Substitutions in a nanobody against glutamine--fructose-6-phosphate aminotransferase

The site on bacterial glutamine--fructose-6-phosphate aminotransferase (isomerizing) is a largely helical surface that mixes aliphatic and aromatic side chains with acids and bases. A binder has to cover the nonpolar parts without stranding charged groups away from water. Here the binder is a nanobody of 113 residues. All structures and outcomes are computed predictions, not measurements.

Target sequence: MYNSVAELRYIKDVLGLADKIKNLSKIYTYARNFLYLGRGYNYPTALEGALKLKEISYIHAEGYPAAEMKHGPIALVDSEMPTVVIAPTDSLYDKIISNVRQVKARGGTVVAIITKGNDAMKDIADHCLEVPDVPECLTPLVVSVPLQLLAYYIAINKDRNVDQPRNLAKSVTVE

Starting nanobody: QVQLQESGGGLVQAGGSLRLSCAASGNISDINFLGWYRQAPGKEREFVAAILLGVVLDYADSVKGRFTISRDNAKNTVYLQMNSLKPEDTAVYYCASDVRKYWGQGTQVTVSS

Predicted complex (target, then binder):
């Protein structure tokens, strides 16, 4: 799966986000719902991210094509539903920025995965995770790592809390 | 489709050290995340440590500073170096992949006082 030296270097670079993602995961450990958005190439990757979170944390998570967001999920967005947005610098970047503005207008919280050096999203999203600029065919590789890390850290946090009965009071305080 | 084989358990005196190994094989995407859990008699399984492709993700608070997780990516083998062992570390230690999706058979660690 990760067969070239260049692919391994990109993965190691992205794994440098692990501490930041660990901290983000604490904020969202008890979120009841997540929305994952992507356009074009990034929509299948958004689906995979949402599926991983559901599988290992039992949080309701939906991947959705960002182009069709106003026909459904935008109505459900509120301050308690974090939205993960896959937004590398590509030909659809201005359109994905528009989708993020729509989420923010509804009071939603946005965690954006962006290409390093692209500051436009930083003014809009609540949190940005910066991945290296890579050839377009490798975008799924570098985007998938932060998505998996987020799901893994949330699952680990829930495992700790399940194994510590006193921590059930913490899970009740999600409200 | 994933096989996890733990080894290295045994009996050790308090204050001693032990190194556990877990050899992983099968679908590569399912063995990128490897971790250690443990289960003491009469208790539920608890998280110990996790690693993703050689990057340590986390340790349980009770083992921080005493246990070290590491991984040899070429061999798909994860290790747990356990130092300064205490009787409360006595448990069956399980290797797991993809968080809790696949489990090994477990290896017994007994720490005597």
């Amino acid at each position: 799966m990760y067969n070239s030296v260049a692919e391994l270097r990109y993965i190691k670079d992205v794994l440098g986000l692990a501490d930041k993602i660990k901290n983000l995961s604490k904020i969202y450990t008890y979120a009841r719902n997540f929305l994952y958005l992507g356009r074009g190439y990034n929509y299948p990757t958004a689906l995979e991210g949402a599926l991983k979170l559901k599988e290992i944390s039992y949080i309701h998570a939906e991947g959705y094509p960002a182009a069709e967001m106003k026909h459904g999920p935008i109505a459900l967005v509120d301050s308690e539903m974090p939205t993960v947005v896959i937004a590398p610098t590509d030909s659809l970047y201005d359109k994905i920025i528009s989708n993020v503005r729509q989420v923010k207008a509804r009071g939603g919280t946005v965690v954006a995965i962006i290409t390093k050096g692209n500051d436009a999203m930083k003014d809009i999203a609540d949190h940005c995770l910066e991945v290296p600029d890579v050839p377009e065919c490798l975008t799924p590789l570098v985007v998938s790592v932060p998505l998996q890390l987020l799901a893994y850290y949330i699952a680990i946090n829930k495992d700790r809390n399940v194994d510590q009965p006193r921590n059930l009071a913490k899970s009740v305080t999600v409200e | 489709q994933v096989q996890l084989q733990e080894s290295g358990g045994g009996l050790v005196q308090a204050g001693g050290s032990l190194r556990l190994s877990c050899a992983a094989s099968g679908n590569i995407s399912d063995i990128n995340f490897l971790g250690w859990y443990r289960q003491a008699p009469g208790k539920e399984r608890e998280f110990v440590a996790a690693i993703l492709l050689g990057v340590v993700l986390d340790y349980a608070d009770s083992v921080k500073g005493r246990f070290t997780i590491s991984r040899d990516n070429a061999k798909n083998t994860v290790y747990l170096q356990m130092n300064s062992l205490k009787p409360e570390d006595t448990a069956v230690y399980y290797c797991a992949s993809d968080v809790r999706k696949y489990w090994g058979q477990g290896t017994q660690v007994t720490v005597s006082s």

Numbering runs sequentially along each chain and follows no antibody scheme. Every substitution is in the binder, whose variable loops are CDR1, CDR2 and CDR3. Each mutant is made from and compared with the baseline, the best design so far.

Leucine 52 to tryptophan with leucine 57 to isoleucine, both in CDR2, is predicted to disfavor binding. In the starting design, binder Leu52 rests on target Leu15, Leu149 and Tyr152, and binder Leu57 on target Leu149 and Tyr153. The mutant cannot be placed reliably and is set aside. An indole may be too bulky here, but either substitution could be responsible.

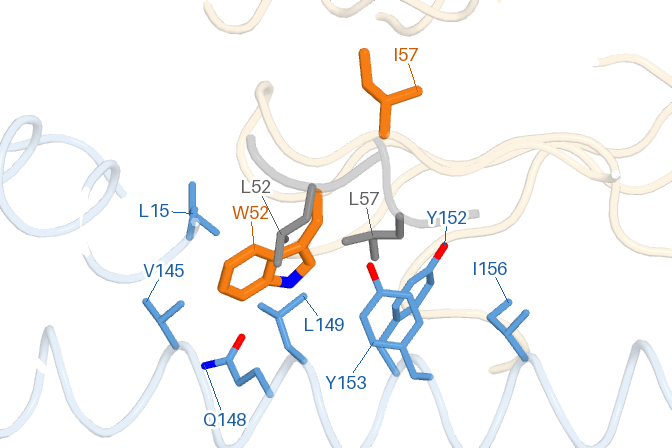
Leucine 52 to tryptophan and leucine 57 to isoleucine near target Leu15, Leu149, Tyr152 and Tyr153, with old side chains gray, new ones orange and target residues blue. Here and below, any dashes link polar atoms that lie close in one sampled model; a bond that most other predictions lack is treated as absent in the text.

Computationally, the binder carrying phenylalanine 33 to methionine in CDR1 and valine 56 to isoleucine in CDR2 binds less well than the baseline, which stays. Binder Phe33 lies against target Tyr152 and Ile156, while binder Val56 only grazes target Tyr153. No dependable pose emerges for the mutant, perhaps because a flexible chain replaces a flat ring poorly.

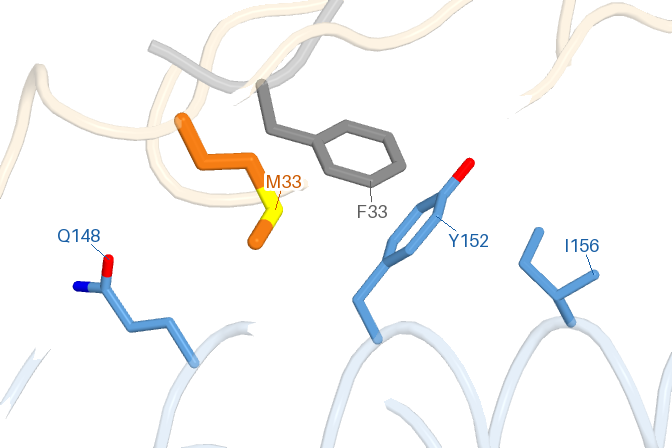
Phenylalanine 33 to methionine beside target Gln148, Tyr152 and Ile156.

Leucine 52 to isoleucine with valine 56 to isoleucine is expected to strengthen the complex greatly, and the pair enters the baseline. Binder residue 52 leaves target Leu15 and Leu149 to sit on Tyr152 and Tyr153, while the longer binder Ile56 reaches target Ala18 and Leu149. The nanobody shifts, and its Asn32 gains a hydrogen bond to target Gln148. Some contacts go, including binder Leu57's backbone hydrogen bond to target Tyr153 and binder Val99's packing on target Ile56. A better nonpolar fit is plausible, though neither substitution can be credited alone.

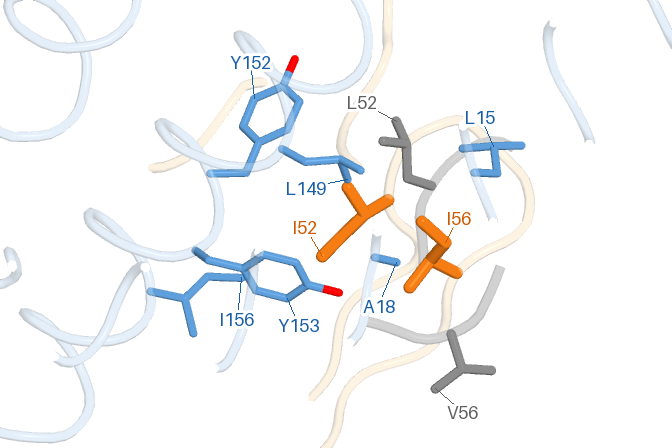
Leucine 52 to isoleucine and valine 56 to isoleucine among target Ala18, Leu149, Tyr152 and Tyr153.

The modelled effect of valine 99 to proline, in CDR3, is improved engagement, and it is carried forward. Proline keeps valine's contacts with target Tyr152 and Ala155 and regains target Ile56. Its compact ring probably suits this nonpolar spot and may also stiffen the loop.

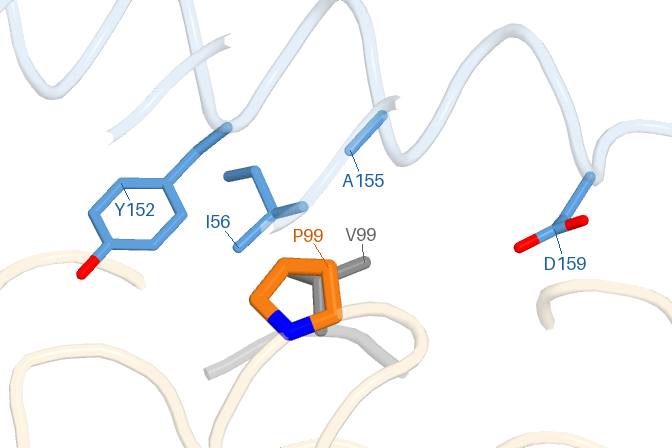
Valine 99 to proline beside target Ile56, Tyr152 and Ala155.

The affinity of the leucine 53 to methionine mutant is estimated to be close to the baseline's, so leucine stays. This CDR2 residue already covers target Leu15 and Leu149. Methionine also reaches target Val145 and Gln148, but the cost of ordering a flexible chain may offset the added contact.

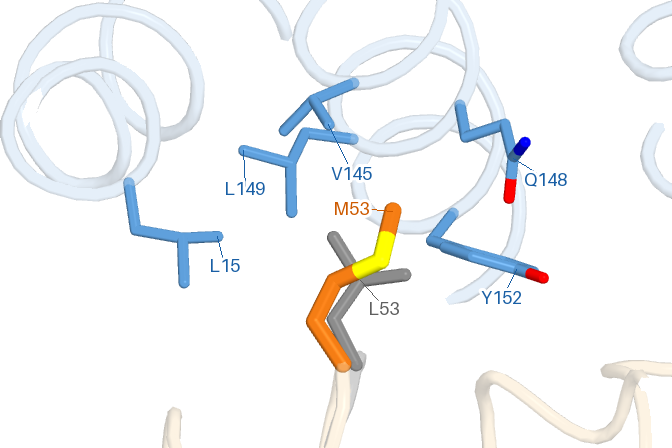
Leucine 53 to methionine near target Leu15, Val145, Gln148 and Leu149.

Phenylalanine 33 to serine with aspartate 58 to serine is predicted to disfavor binding strongly. The pair removes both the ring lying on target Tyr152 and Ile156 and the CDR2 carboxylate that forms salt bridges with target Lys22 and Arg160. The mutant has no reliable placement, and the two losses cannot be separated.

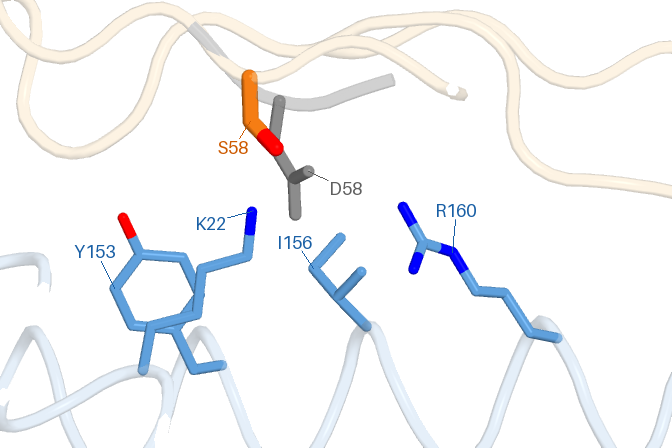
Aspartate 58 to serine near target Lys22, Tyr153 and Arg160.

In the calculation, the binder with leucine 53 to tyrosine and arginine 100 to lysine binds comparably to the baseline, and neither is kept. Tyrosine retains target Leu15 and Leu149 and adds Val145. In CDR3, lysine keeps the salt bridge to target Asp159 but gives up arginine's contacts with target Tyr58 and Lys158. Binder Asn32 also loses its bond to target Gln148, and binder Ile56 its contact with target Leu149. Preserving nonpolar cover and positive charge may matter more than these details.

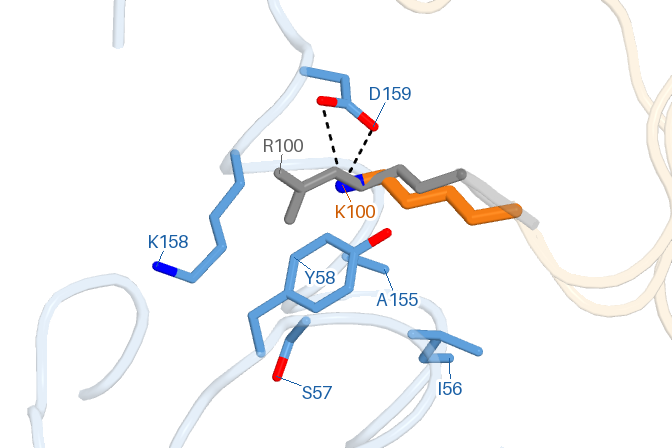
Arginine 100 to lysine near target Tyr58, Lys158 and Asp159.

Isoleucine 56 to valine with proline 99 to alanine is expected to weaken the complex greatly. The nanobody adopts a different pose, in which its Val56 loses target Ala18 and Leu149 and only brushes Leu15. Binder Ala99 keeps target Ile56 and Tyr152 but loses Ala155. Both side chains shrink, so reduced nonpolar burial is a likely cause.

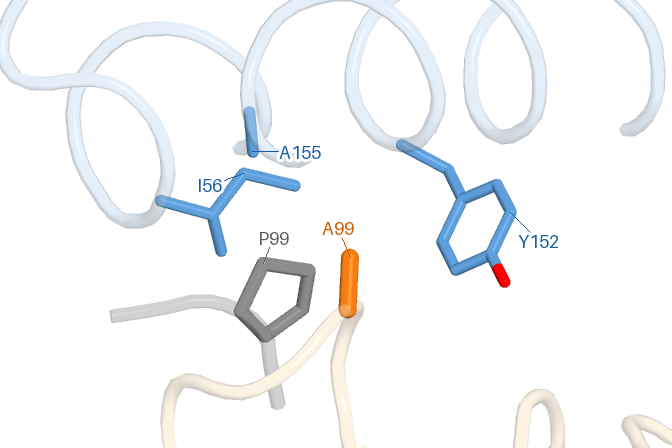
Proline 99 to alanine beside target Ile56, Tyr152 and Ala155.

With leucine 53 to serine, predicted engagement falls far below the baseline's. Serine still touches target Leu15 but no longer reaches Leu149. Since this substitution stands alone, and methionine and tyrosine are tolerated, the position appears to need a sizeable side chain with nonpolar surface.

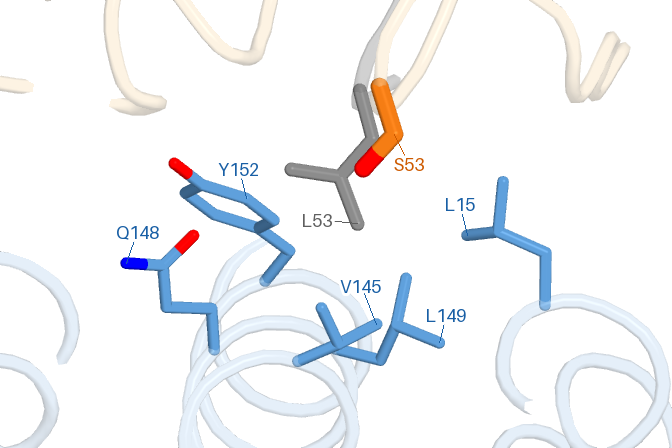
Leucine 53 to serine near target Leu15, Val145 and Leu149.

For asparagine 32 to valine in CDR1 with arginine 100 to tyrosine, affinity is estimated to be far lower than the baseline's, and the pose is uncertain. Valine's side chain cannot make asparagine's hydrogen bond to target Gln148, and tyrosine cannot form a salt bridge with target Asp159. The lost charge is a reasonable suspect, given that lysine is tolerated, but it is not isolated.

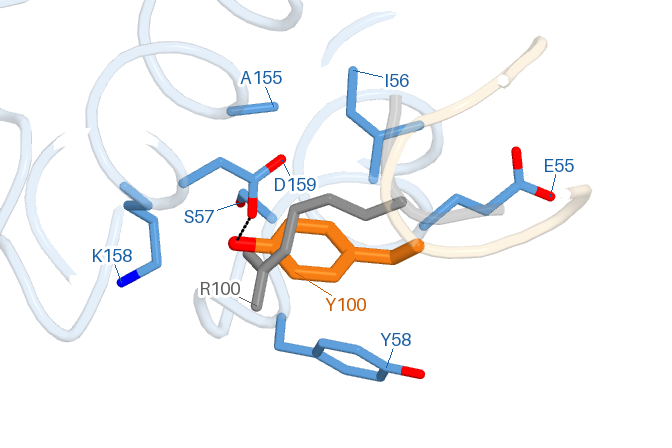
Arginine 100 to tyrosine near target Tyr58, Lys158 and Asp159.

Aspartate 58 to serine with tyrosine 59 to asparagine, both in CDR2, is predicted to disfavor binding strongly. Binder Ser58 makes no lasting contact in place of the salt bridges to target Lys22 and Arg160, while binder residue 59 only skims that arginine in either form. The pose shifts, separating binder framework residue Phe47 from target Asp159 and binder Leu53 from target Leu15. The contacts suggest the missing carboxylate as the likelier cause.

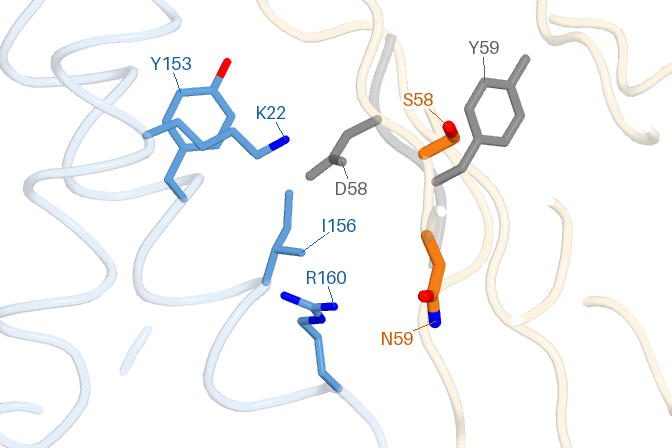
Aspartate 58 to serine and tyrosine 59 to asparagine near target Lys22 and Arg160.

As computed, the binder carrying valine 55 to isoleucine and isoleucine 56 to arginine binds far less well than the baseline. In the baseline's CDR2, Val55 hardly meets target Leu15, whereas binder Ile56 sits on target Ala18 and Leu149. A long, charged side chain probably suits that nonpolar patch poorly, although there is no trustworthy pose to confirm it.

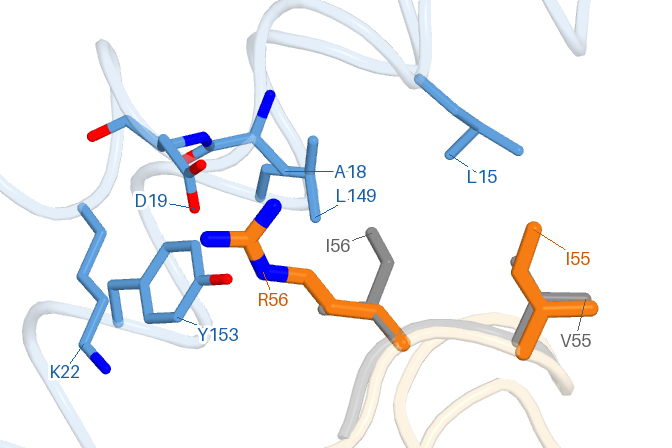
Valine 55 to isoleucine and isoleucine 56 to arginine, laid onto the baseline pose near target Leu15, Ala18, Lys22 and Leu149.

Phenylalanine 33 to valine with proline 99 to arginine is expected to weaken the complex severely. Both original rings lean on target Tyr152, and without them the mutant finds no convincing pose. Valine may be too short, or arginine too large and polar, or both.

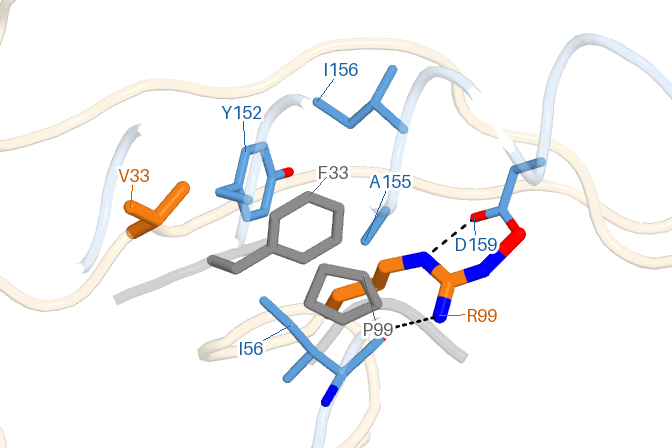
Phenylalanine 33 to valine and proline 99 to arginine near target Ile56, Tyr152, Ala155 and Ile156.

Asparagine 32 to aspartate with aspartate 58 to glutamate leaves modelled engagement comparable to the baseline's, and the pair is not kept. Binder Asp32 preserves the contacts with target Gln148 and Tyr152. Binder Glu58 still pairs with target Lys22 but trades target Arg160 for packing and a hydrogen bond with target Tyr153, apparently an even exchange.

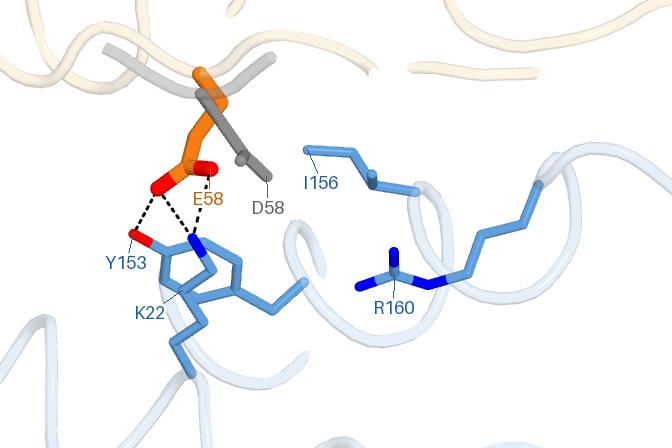
Aspartate 58 to glutamate near target Lys22, Tyr153 and Arg160.

The mutant combining asparagine 32 to aspartate with lysine 101 to arginine has an estimated affinity close to that of the baseline, which stays. Binder Asp32 remains on target Tyr152, this time without the bond to Gln148. In CDR3, arginine keeps lysine's salt bridge to target Glu55 and adds packing there and on target Ile56. It also approaches the positive target Lys52, which may cancel any gain.

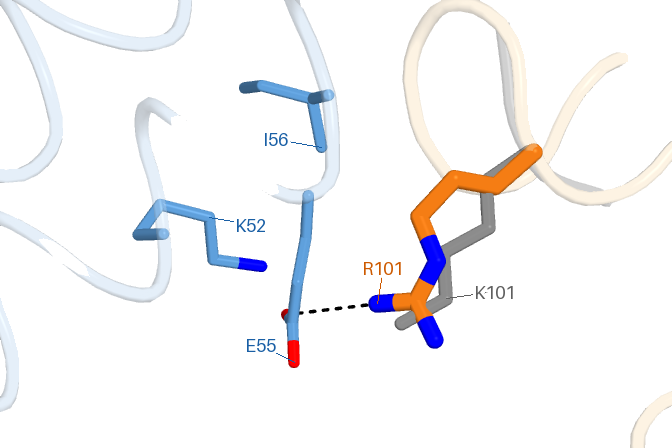
Lysine 101 to arginine near target Lys52, Glu55 and Ile56.

Asparagine 32 to tyrosine with aspartate 58 to valine is predicted to disfavor binding heavily, and no clear pose results. Valine cannot replace the salt bridges to target Lys22 and Arg160, and tyrosine may crowd target Gln148 and Tyr152, where asparagine fits. Either could account for the drop.

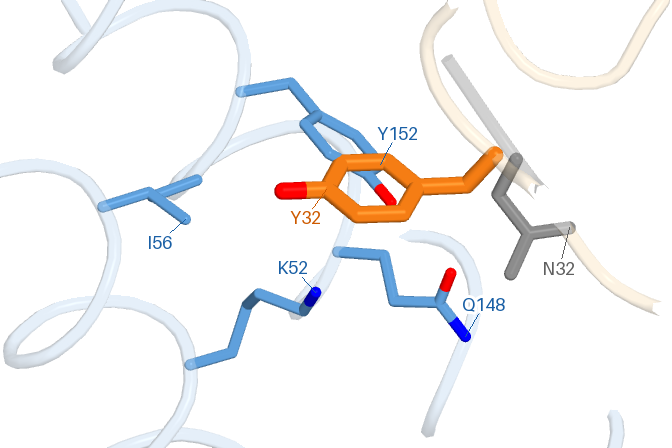
Asparagine 32 to tyrosine, laid onto the baseline pose near target Gln148 and Tyr152.

Computationally, the binder carrying asparagine 32 to serine and aspartate 98 to glutamate binds more favorably than the baseline, and both are adopted. Binder Ser32 stays on target Tyr152 without the hydrogen bond to target Gln148, which binder Leu53 now touches. In CDR3, Glu98 keeps aspartate's salt bridge to target Lys52. The longer acid may reach more comfortably, but the contacts do not clearly explain the gain or assign it to one substitution.

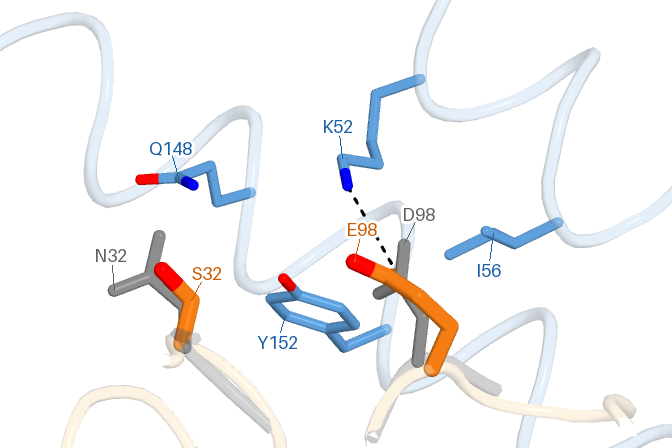
Asparagine 32 to serine and aspartate 98 to glutamate near target Lys52, Gln148 and Tyr152.

This mutant is the best design overall. It differs from the start by carrying Ser32, Ile52, Ile56, Glu98 and Pro99, and it is predicted to bind far better, with a confidently modelled interface.

Final nanobody: QVQLQESGGGLVQAGGSLRLSCAASGNISDISFLGWYRQAPGKEREFVAAIILGVILDYADSVKGRFTISRDNAKNTVYLQMNSLKPEDTAVYYCASEPRKYWGQGTQVTVSS

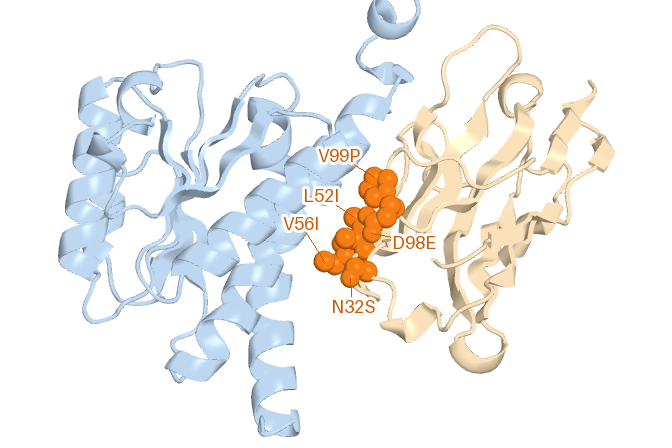
The whole final complex, with the target pale blue, the binder pale orange and side chains that differ from the start as orange spheres.

For this target, the predictions favor a nonpolar center bordered by matched charges. Binder Phe33, Ile52 and Pro99 gather around target Tyr152, while binder Leu53 and Ile56 cover the patch formed by target Leu15, Ala18 and Leu149. The cleanest evidence, from single substitutions, supports proline at binder position 99 and a large nonpolar side chain at 53. At the border, the favored binder has an acid at 58 facing target Lys22 and Arg160, an acid at 98 facing target Lys52, a base at 100 facing target Asp159, and a small polar residue at 32. Its framework residues Tyr37, Glu46 and Phe47 also meet the target between Asp159 and Asn161, but remain untested.

The predictions argue against serine at binder position 53. Less directly, because the substitutions come in pairs, they also argue against removing the ring at 33, neutralizing 58 or 100, shrinking 56 and 99 together, placing arginine at either of those two, or putting tryptophan at 52 or valine or tyrosine at 32.